# Fitting a minibinder to a PIN domain-containing protein

The site on this PIN domain-containing protein, from the Terrabacteria group, posed a mixed chemical problem. Nonpolar side chains on its helices and strands lay among positively charged arginines, so any partner faced greasy and charged surfaces at close quarters. All structures and outcomes described here were computed, and none was measured in an assay.

Target sequence: MSAKRVSKRLVIDASVGRSSGGEEATYPTSVHCRDFLKAVLDICHKVVMTPDIRDEWNKHQSEFARKWRSQMVAKRKFEFLDVPVNEELWNQIDLLAGTDKQRAEMFKDLRLLEAALVTDKTVISLDDNTARRFFSKAAAQVDELKDIVWVNPDKIEEEQPIEWLQNGANPEPDRQLGTWCDR

Starting 72-residue minibinder: NPLTPKEQALKAFTERLMRRIEASPVIARKQTFQYYELELILDMVNAGGLSEEVSDGIQAILEEYERMLDAQ

This is the structural model for those sequences.
């Protein structure tokens, strides 16, 4: 049997890079983030880079993340694109946010989801407690969010993030926003 | 710390290619994603501390872009 290598275009939240090292990083989250980023570097997957994502990574990156980004550039593992704001999606999220503070926070994260929607619908982020929960709930009313895969690289036992990545980063109901059960 | 001579050369090369893209509205529209890659390359070069392997990889990318722009 001839197996093709499966390549996915991953959208990775800047907090993963920030948490991967430096003075702000904490054990064991930093090890989990570094190991995940190393795996991305070594496997056939690519990482989505937009001007907005670049700017967020520049604000908060650790020394490890900076070196990882330079290796990714040299190996041509970034997919560069620009994603226009989806005004209808923003209006739908605006209606679902309960406070101005929640709205502002969710709009920042929505830029990641918009990048995922035009690529392979795959988001890597640490924020299960706020963003994942909000968008999983929003997916009940905003159909295009339902199929977005969300994986937390810090949730080793729950997500097996590196094994999942090695196996092709496949969509599975328990990882997708529309069918994720907060555990 | 100041950039090494190799890093300074990469910076100058990157900036030159960015200026070539910026100089033509037609090229700028066609090469928008290449320009985004050059912006990231410039970020990485300006931060310094590039390994030899990474520096060589970036040089090859810049040479590819130069050939593409020369063919226009």
């Amino acid at each position: 049997m001839s197996a093709k290598r499966v390549s996915k275009r991953l959208v990775i939240d800047a907090s993963v890079g920030r948490s991967s090292g430096g003075e702000e990083a904490t054990y064991p989250t930093s090890v989990h983030c570094r190991d995940f980023l190393k795996a991305v570097l070594d496997i056939c997957h690519k990482v989505v880079m937009t001007p907005d994502i670049r700017d967020e990574w520049n604000k908060h990156q650790s020394e490890f993340a900076r070196k990882w980004r330079s290796q990714m550039v040299a190996k041509r593992k970034f997919e560069f694109l620009d994603v226009p704001v989806n005004e209808e999606l923003w209006n739908q999220i605006d209606l679902l946010a309960g406070t101005d503070k929640q709205r502002a926070e969710m709009f920042k994260d929505l830029r990641l989801l918009e990048a995922a929607l035009v690529t392979d619908k795959t988001v890597i982020s640490l924020d299960d407690n706020t963003a994942r929960r909000f968008f999983s709930k929003a997916a009940a009313q905003v159909d295009e969010l339902k199929d977005i895969v969300w994986v937390n690289p810090d949730k080793i036992e729950e997500e097996q993030p590196i094994e999942w990545l090695q196996n092709g980063a496949n969509p599975e109901p328990d990882r997708q926003l529309g069918t994720w059960c907060d555990r | 710390n100041p950039l090494t001579p190799k890093e300074q050369a990469l910076k100058a090369f990157t900036e030159r290619l960015m200026r070539r893209i910026e100089a033509s509205p037609v090229i700028a529209r066609k090469q928008t994603f290449q320009y985004y890659e050059l912006e990231l390359i410039l970020d990485m070069v300006n931060a310094g501390g590039l390994s030899e392997e990474v520096s060589d990889g970036i040089q090859a990318i810049l040479e590819e872009y130069e050939r593409m722009l020369d063919a226009q």

The binder met the site mainly through its second and third helices. Each round was compared with the working design, the best variant up to that point.

## Round 1: Asp43Asn

With Asp43Asn, in the binder's second helix, predicted affinity fell sharply. Aspartate had formed a salt bridge with target Arg54 and a hydrogen bond to target Asn58, whereas the asparagine variant could not be placed reliably on the target. Asparagine has nearly the same shape but is neutral, which suggested that the negative charge mattered. Asp43 stayed.

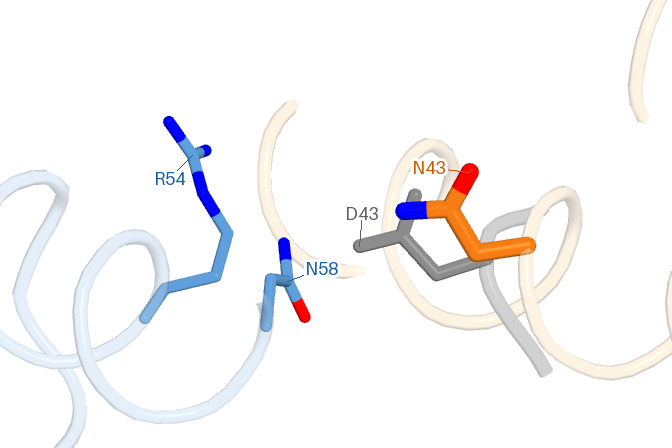
Asp43Asn, with the old side chain in gray, the new one in orange, and target Arg54 and Asn58 in blue. Only one of the repeated predictions is pictured each time, with dashes for its possible hydrogen bonds; the text follows the consensus of the predictions, so the two can differ.

## Round 2: Glu37Lys

Glu37Lys reversed a charge on the same helix and left predicted affinity about level. Lysine lay against target Phe80, as glutamate had, but the salt bridge to target Arg76 disappeared, and binder Tyr36 lost contact with Phe80. That bridge apparently contributed little overall. The edit was not kept.

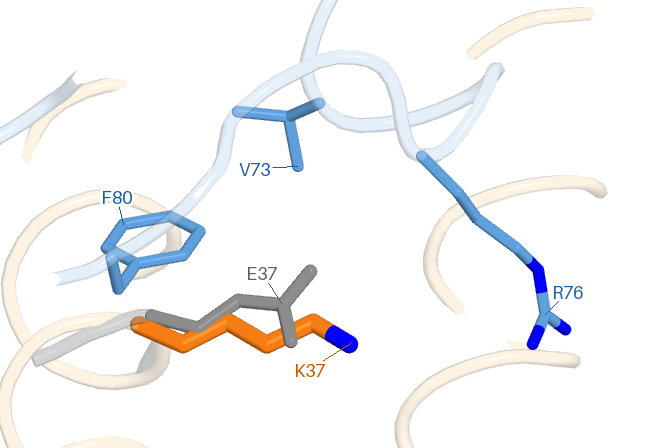
Glu37Lys beside target Val73, Arg76 and Phe80.

## Round 3: Met44Leu

Met44Leu, further along the second helix, gave a better predicted binder. Leucine retained methionine's contacts with target Arg69 and Ser70 and also reached Val73. Elsewhere, binder Glu39 settled against target Arg54 in a salt bridge, while binder Glu37 lost its bridge to target Arg76. The branched, less flexible leucine may have fitted the target helix more snugly. This variant became the working design.

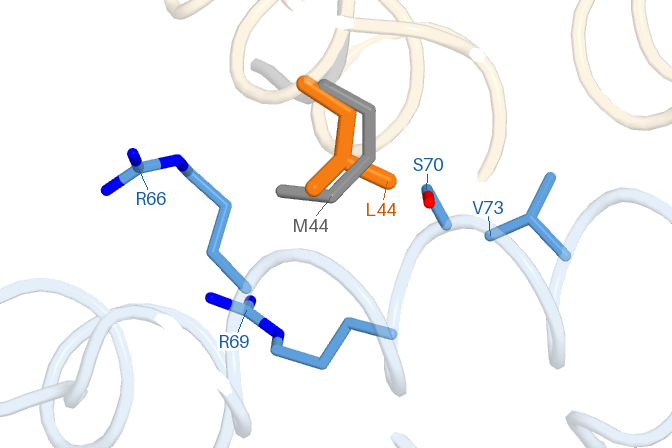
Met44Leu with target Arg66, Arg69, Ser70 and Val73.

## Round 4: Tyr36Arg

Tyr36Arg, in the second helix, was expected neither to help nor to hurt. Tyrosine had covered target Pro51, Phe80, Leu81 and Asp82, hydrogen-bonding to the last. Arginine kept Pro51 and Phe80 and formed a salt bridge with Asp82. Binder Glu37 regained its bridge as binder Glu39 lost its own. These exchanges seemed to cancel, and Tyr36 remained.

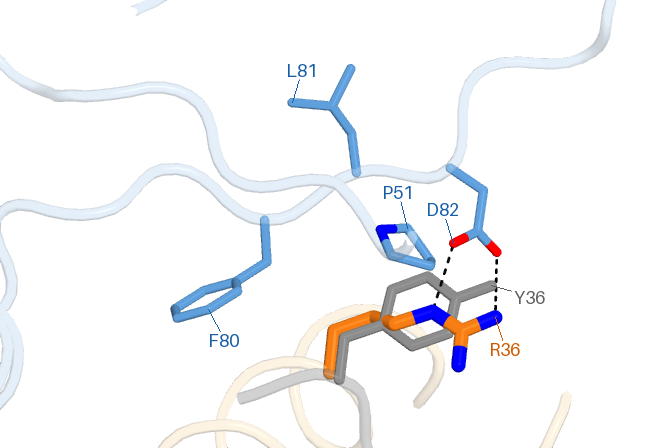
Tyr36Arg against target Pro51, Phe80, Leu81 and Asp82.

## Round 5: Glu64Met

Predicted affinity hardly moved with Glu64Met, in the third helix. Glutamate had paired with target Arg76, which methionine only grazed. Binder Glu37 resumed its salt bridge to that arginine, perhaps compensating. The working design kept Glu64.

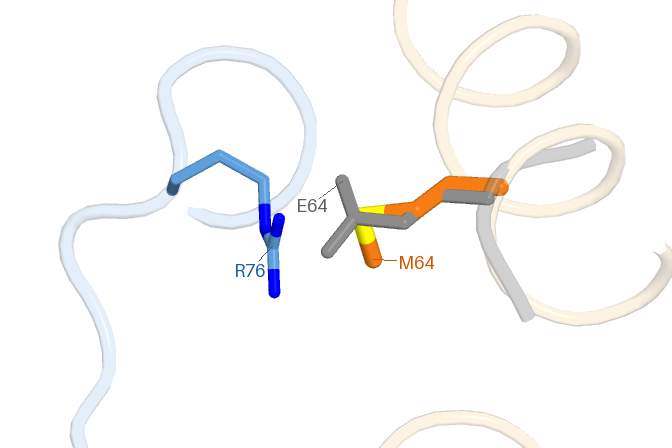
Glu64Met near target Arg76.

## Round 6: Phe33Pro

Phe33Pro, early in the second helix, was expected to enhance affinity. Phenylalanine had touched target Phe80 and Leu81, but proline touched only Phe80, and binder Tyr36 lost its hydrogen bond to target Asp82. These losses did not explain the gain. Proline restricts the backbone and is often tolerated near the start of a helix, so a conformational effect was possible. The edit was carried forward.

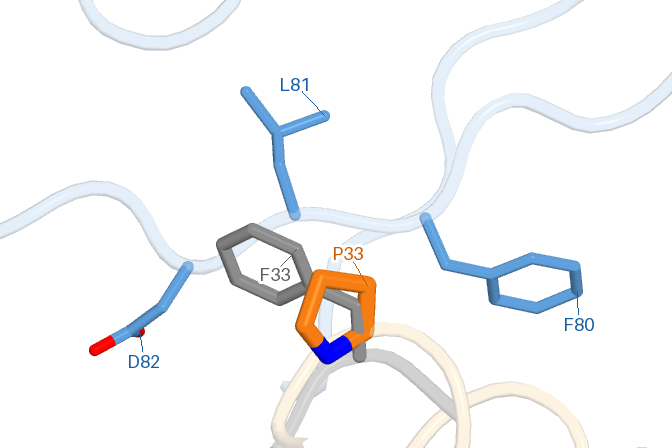
Phe33Pro alongside target Phe80, Leu81 and Asp82.

## Round 7: Gln31Met and Ile58Phe

When Gln31Met in the second helix was combined with Ile58Phe in the third, predicted affinity rose. Binder position 31 had no lasting target contact before or after. At position 58, isoleucine had merely brushed target Val73, while phenylalanine spread over Ser70, Val73 and Ala74. Binder Tyr36 recovered its hydrogen bond, and binder Leu44 lost contact with Val73.

The larger ring plausibly covered this nonpolar patch more fully, but neither edit was tested alone, so the credit belonged to the pair. Both entered the working design.

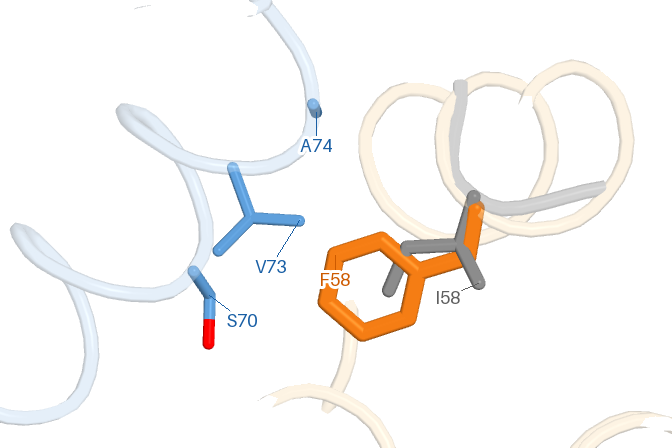
Ile58Phe with target Ser70, Val73 and Ala74.

## Round 8: Ile41Leu

Ile41Leu, in the second helix, produced a comparable predicted binder. Isoleucine had rested on target Val73, and its isomer leucine scarcely reached it, while binder Glu37 again bridged to target Arg76. The weakened contact was presumably either minor or offset. Ile41 was retained.

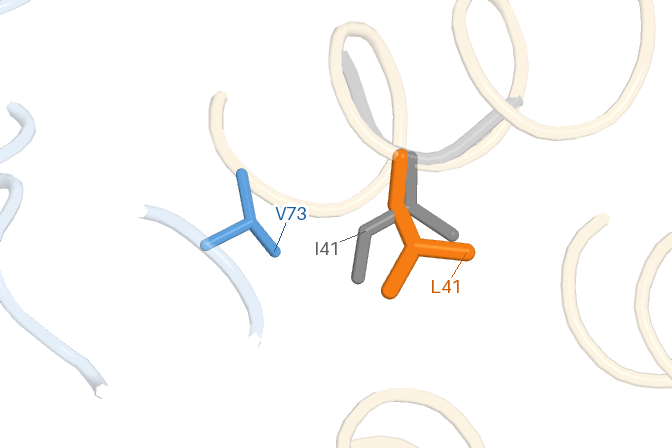
Ile41Leu next to target Val73.

## Round 9: Tyr36Phe

Tyr36Phe made no appreciable difference to predicted affinity. Removing the hydroxyl eliminated the hydrogen bond to target Asp82, yet the ring still lay across target Pro51, Phe80, Leu81 and Asp82. The hydrogen bond therefore looked dispensable. The working design was unchanged.

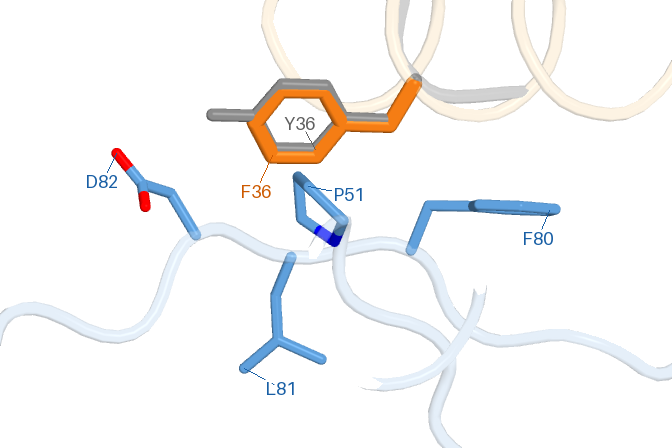
Tyr36Phe among target Pro51, Phe80, Leu81 and Asp82.

## Round 10: Glu37Arg and Glu64Arg

Together, Glu37Arg and Glu64Arg made a poorer predicted binder. Binder Arg37 kept the contact with target Phe80 and added a hydrogen bond to the backbone of target Phe78. Binder Arg64 lay against target Arg76, putting like charges where a salt bridge had been, and binder Val54 lost contact with target Ala74. Repulsion was a plausible cause, though the two edits were not separated. Both were dropped.

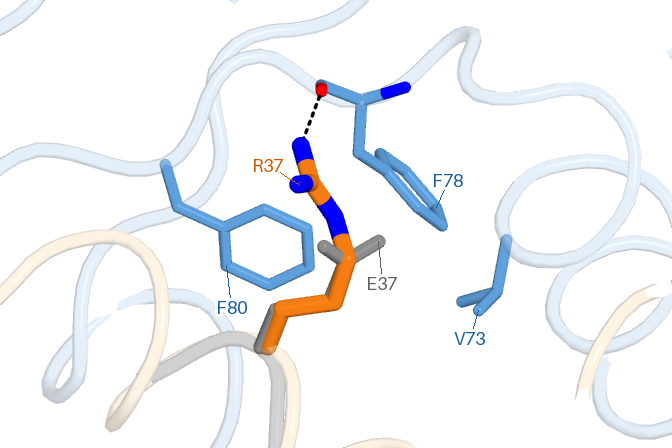
Glu37Arg with target Val73, Phe78 and Phe80.

## Round 11: Leu44Glu and Glu64His

The combination of Leu44Glu and Glu64His was expected to reduce affinity greatly. Binder Glu44 still touched target Ser70 and exchanged leucine's packing against target Arg69 for a salt bridge. Histidine lost Glu64's bridge to target Arg76 and found no stable partner, although binder Glu37 picked that arginine up.

Partly burying a carboxylate at position 44 may have cost more in lost hydration than the new bridge repaid, but the histidine could also have contributed. Neither edit was kept.

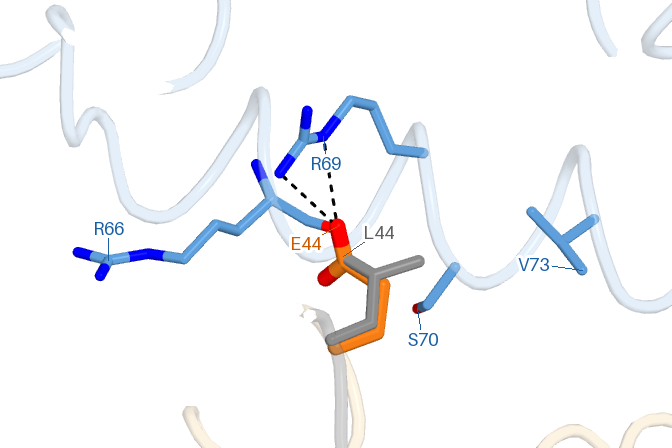
Leu44Glu beside target Arg66, Arg69, Ser70 and Val73.

## Round 12: Glu37Gly

Predicted affinity held roughly steady after Glu37Gly. With the side chain gone, only a faint contact with target Phe80 survived. Like the earlier lysine variant, this implied that binder position 37 bore little of the load. Glutamate stayed in place.

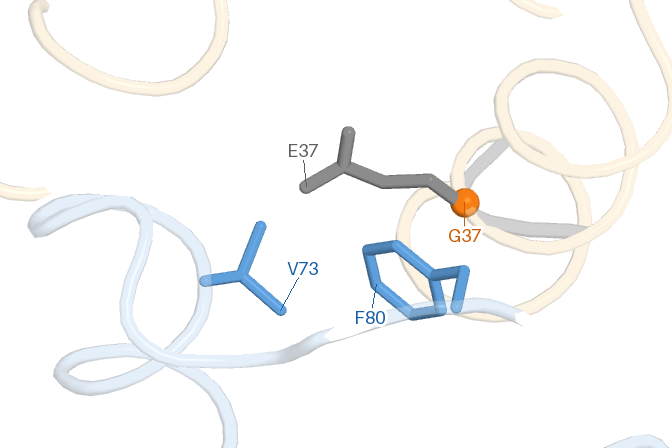
Glu37Gly near target Val73 and Phe80.

## Round 13: Ile61Val

Ile61Val, in the third helix, was expected to leave affinity much as it was. The shorter valine kept contact with target Arg76 but no longer reached Val73. Target Arg54 lost its contact with binder Leu40 and its salt bridge with binder Asp43, gaining a backbone hydrogen bond with binder Tyr36. Binder Val54 also parted from target Ala74. The contacts did not explain why these losses cost so little. The edit was set aside.

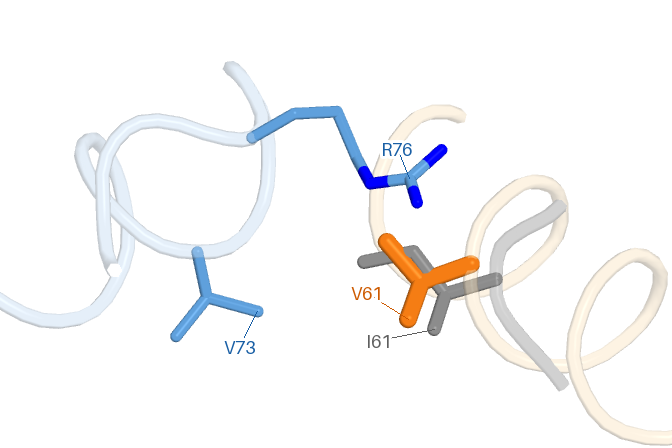
Ile61Val with target Val73 and Arg76.

## Round 14: Leu40Lys and Leu44Met

Leu40Lys and Leu44Met, both in the second helix, were together expected to hurt badly. Binder Leu40 had nestled among target Arg54, Val73, Phe78 and Phe80, and binder Leu44 against target Arg69 and Ser70. The variant yielded no trustworthy bound arrangement.

Methionine had been accommodated in the starting design, so a lysine among nonpolar groups and beside an arginine was the likelier problem, though it was never tested alone. Both leucines remained.

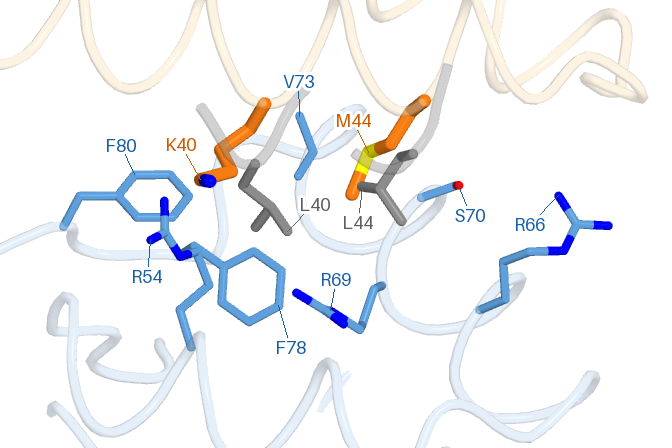
Leu40Lys and Leu44Met with target Arg54, Arg66, Arg69, Ser70, Val73, Phe78 and Phe80.

## Round 15: Glu39Asp

Glu39Asp, in the second helix, gave neither a better nor a poorer predicted binder. The shorter acid gave up glutamate's packing against target Arg54 but preserved the salt bridge, suggesting that the extra length was unimportant. It was not adopted.

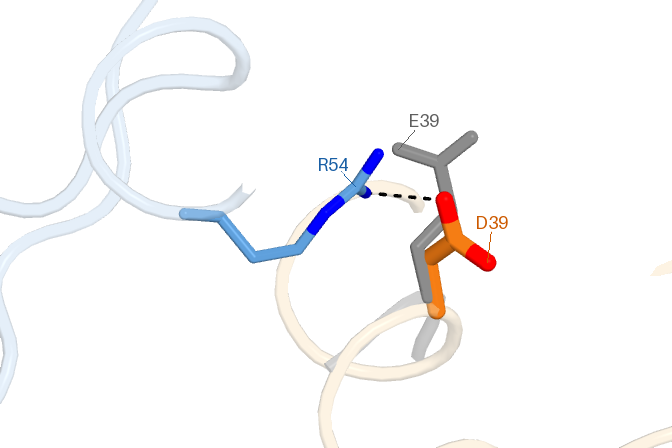
Glu39Asp facing target Arg54.

## The resulting design and the target's preferences

The best design overall came from round 7. It carried Gln31Met, Phe33Pro, Met44Leu and Ile58Phe and was a far better predicted binder than the start, with a confidently modelled interface.

Final sequence: NPLTPKEQALKAFTERLMRRIEASPVIARKMTPQYYELELILDLVNAGGLSEEVSDGFQAILEEYERMLDAQ

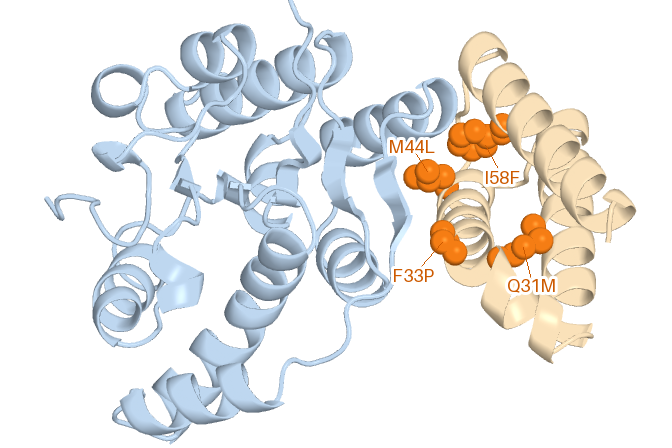
The whole final complex, with the target in pale blue, the binder in pale orange and the side chains that differ from the start as orange spheres.

The predictions favored a nonpolar center, with binder Leu40 against target Val73, Phe78 and Phe80, and binder Leu44 and Phe58 along the target helix from Arg69 to Ala74. The support for Phe58 came only in company with Met31. Proline was preferred to phenylalanine at binder position 33, while position 36 accepted tyrosine, phenylalanine or arginine, all large enough to span target Pro51 and Phe80.

Around that center, the favored design set acids against arginines. Binder Asp43, facing target Arg54, had the strongest support, although one variant lost that bridge without penalty. Either acid served at position 39, and positions 37, 41, 61 and 64 tolerated the single edits tried.

The predictions argued against neutralizing Asp43 and, on the less certain evidence of paired edits, against charges at positions 40 and 44 or arginines at both 37 and 64. An added salt bridge or hydrogen bond did not guarantee higher predicted affinity.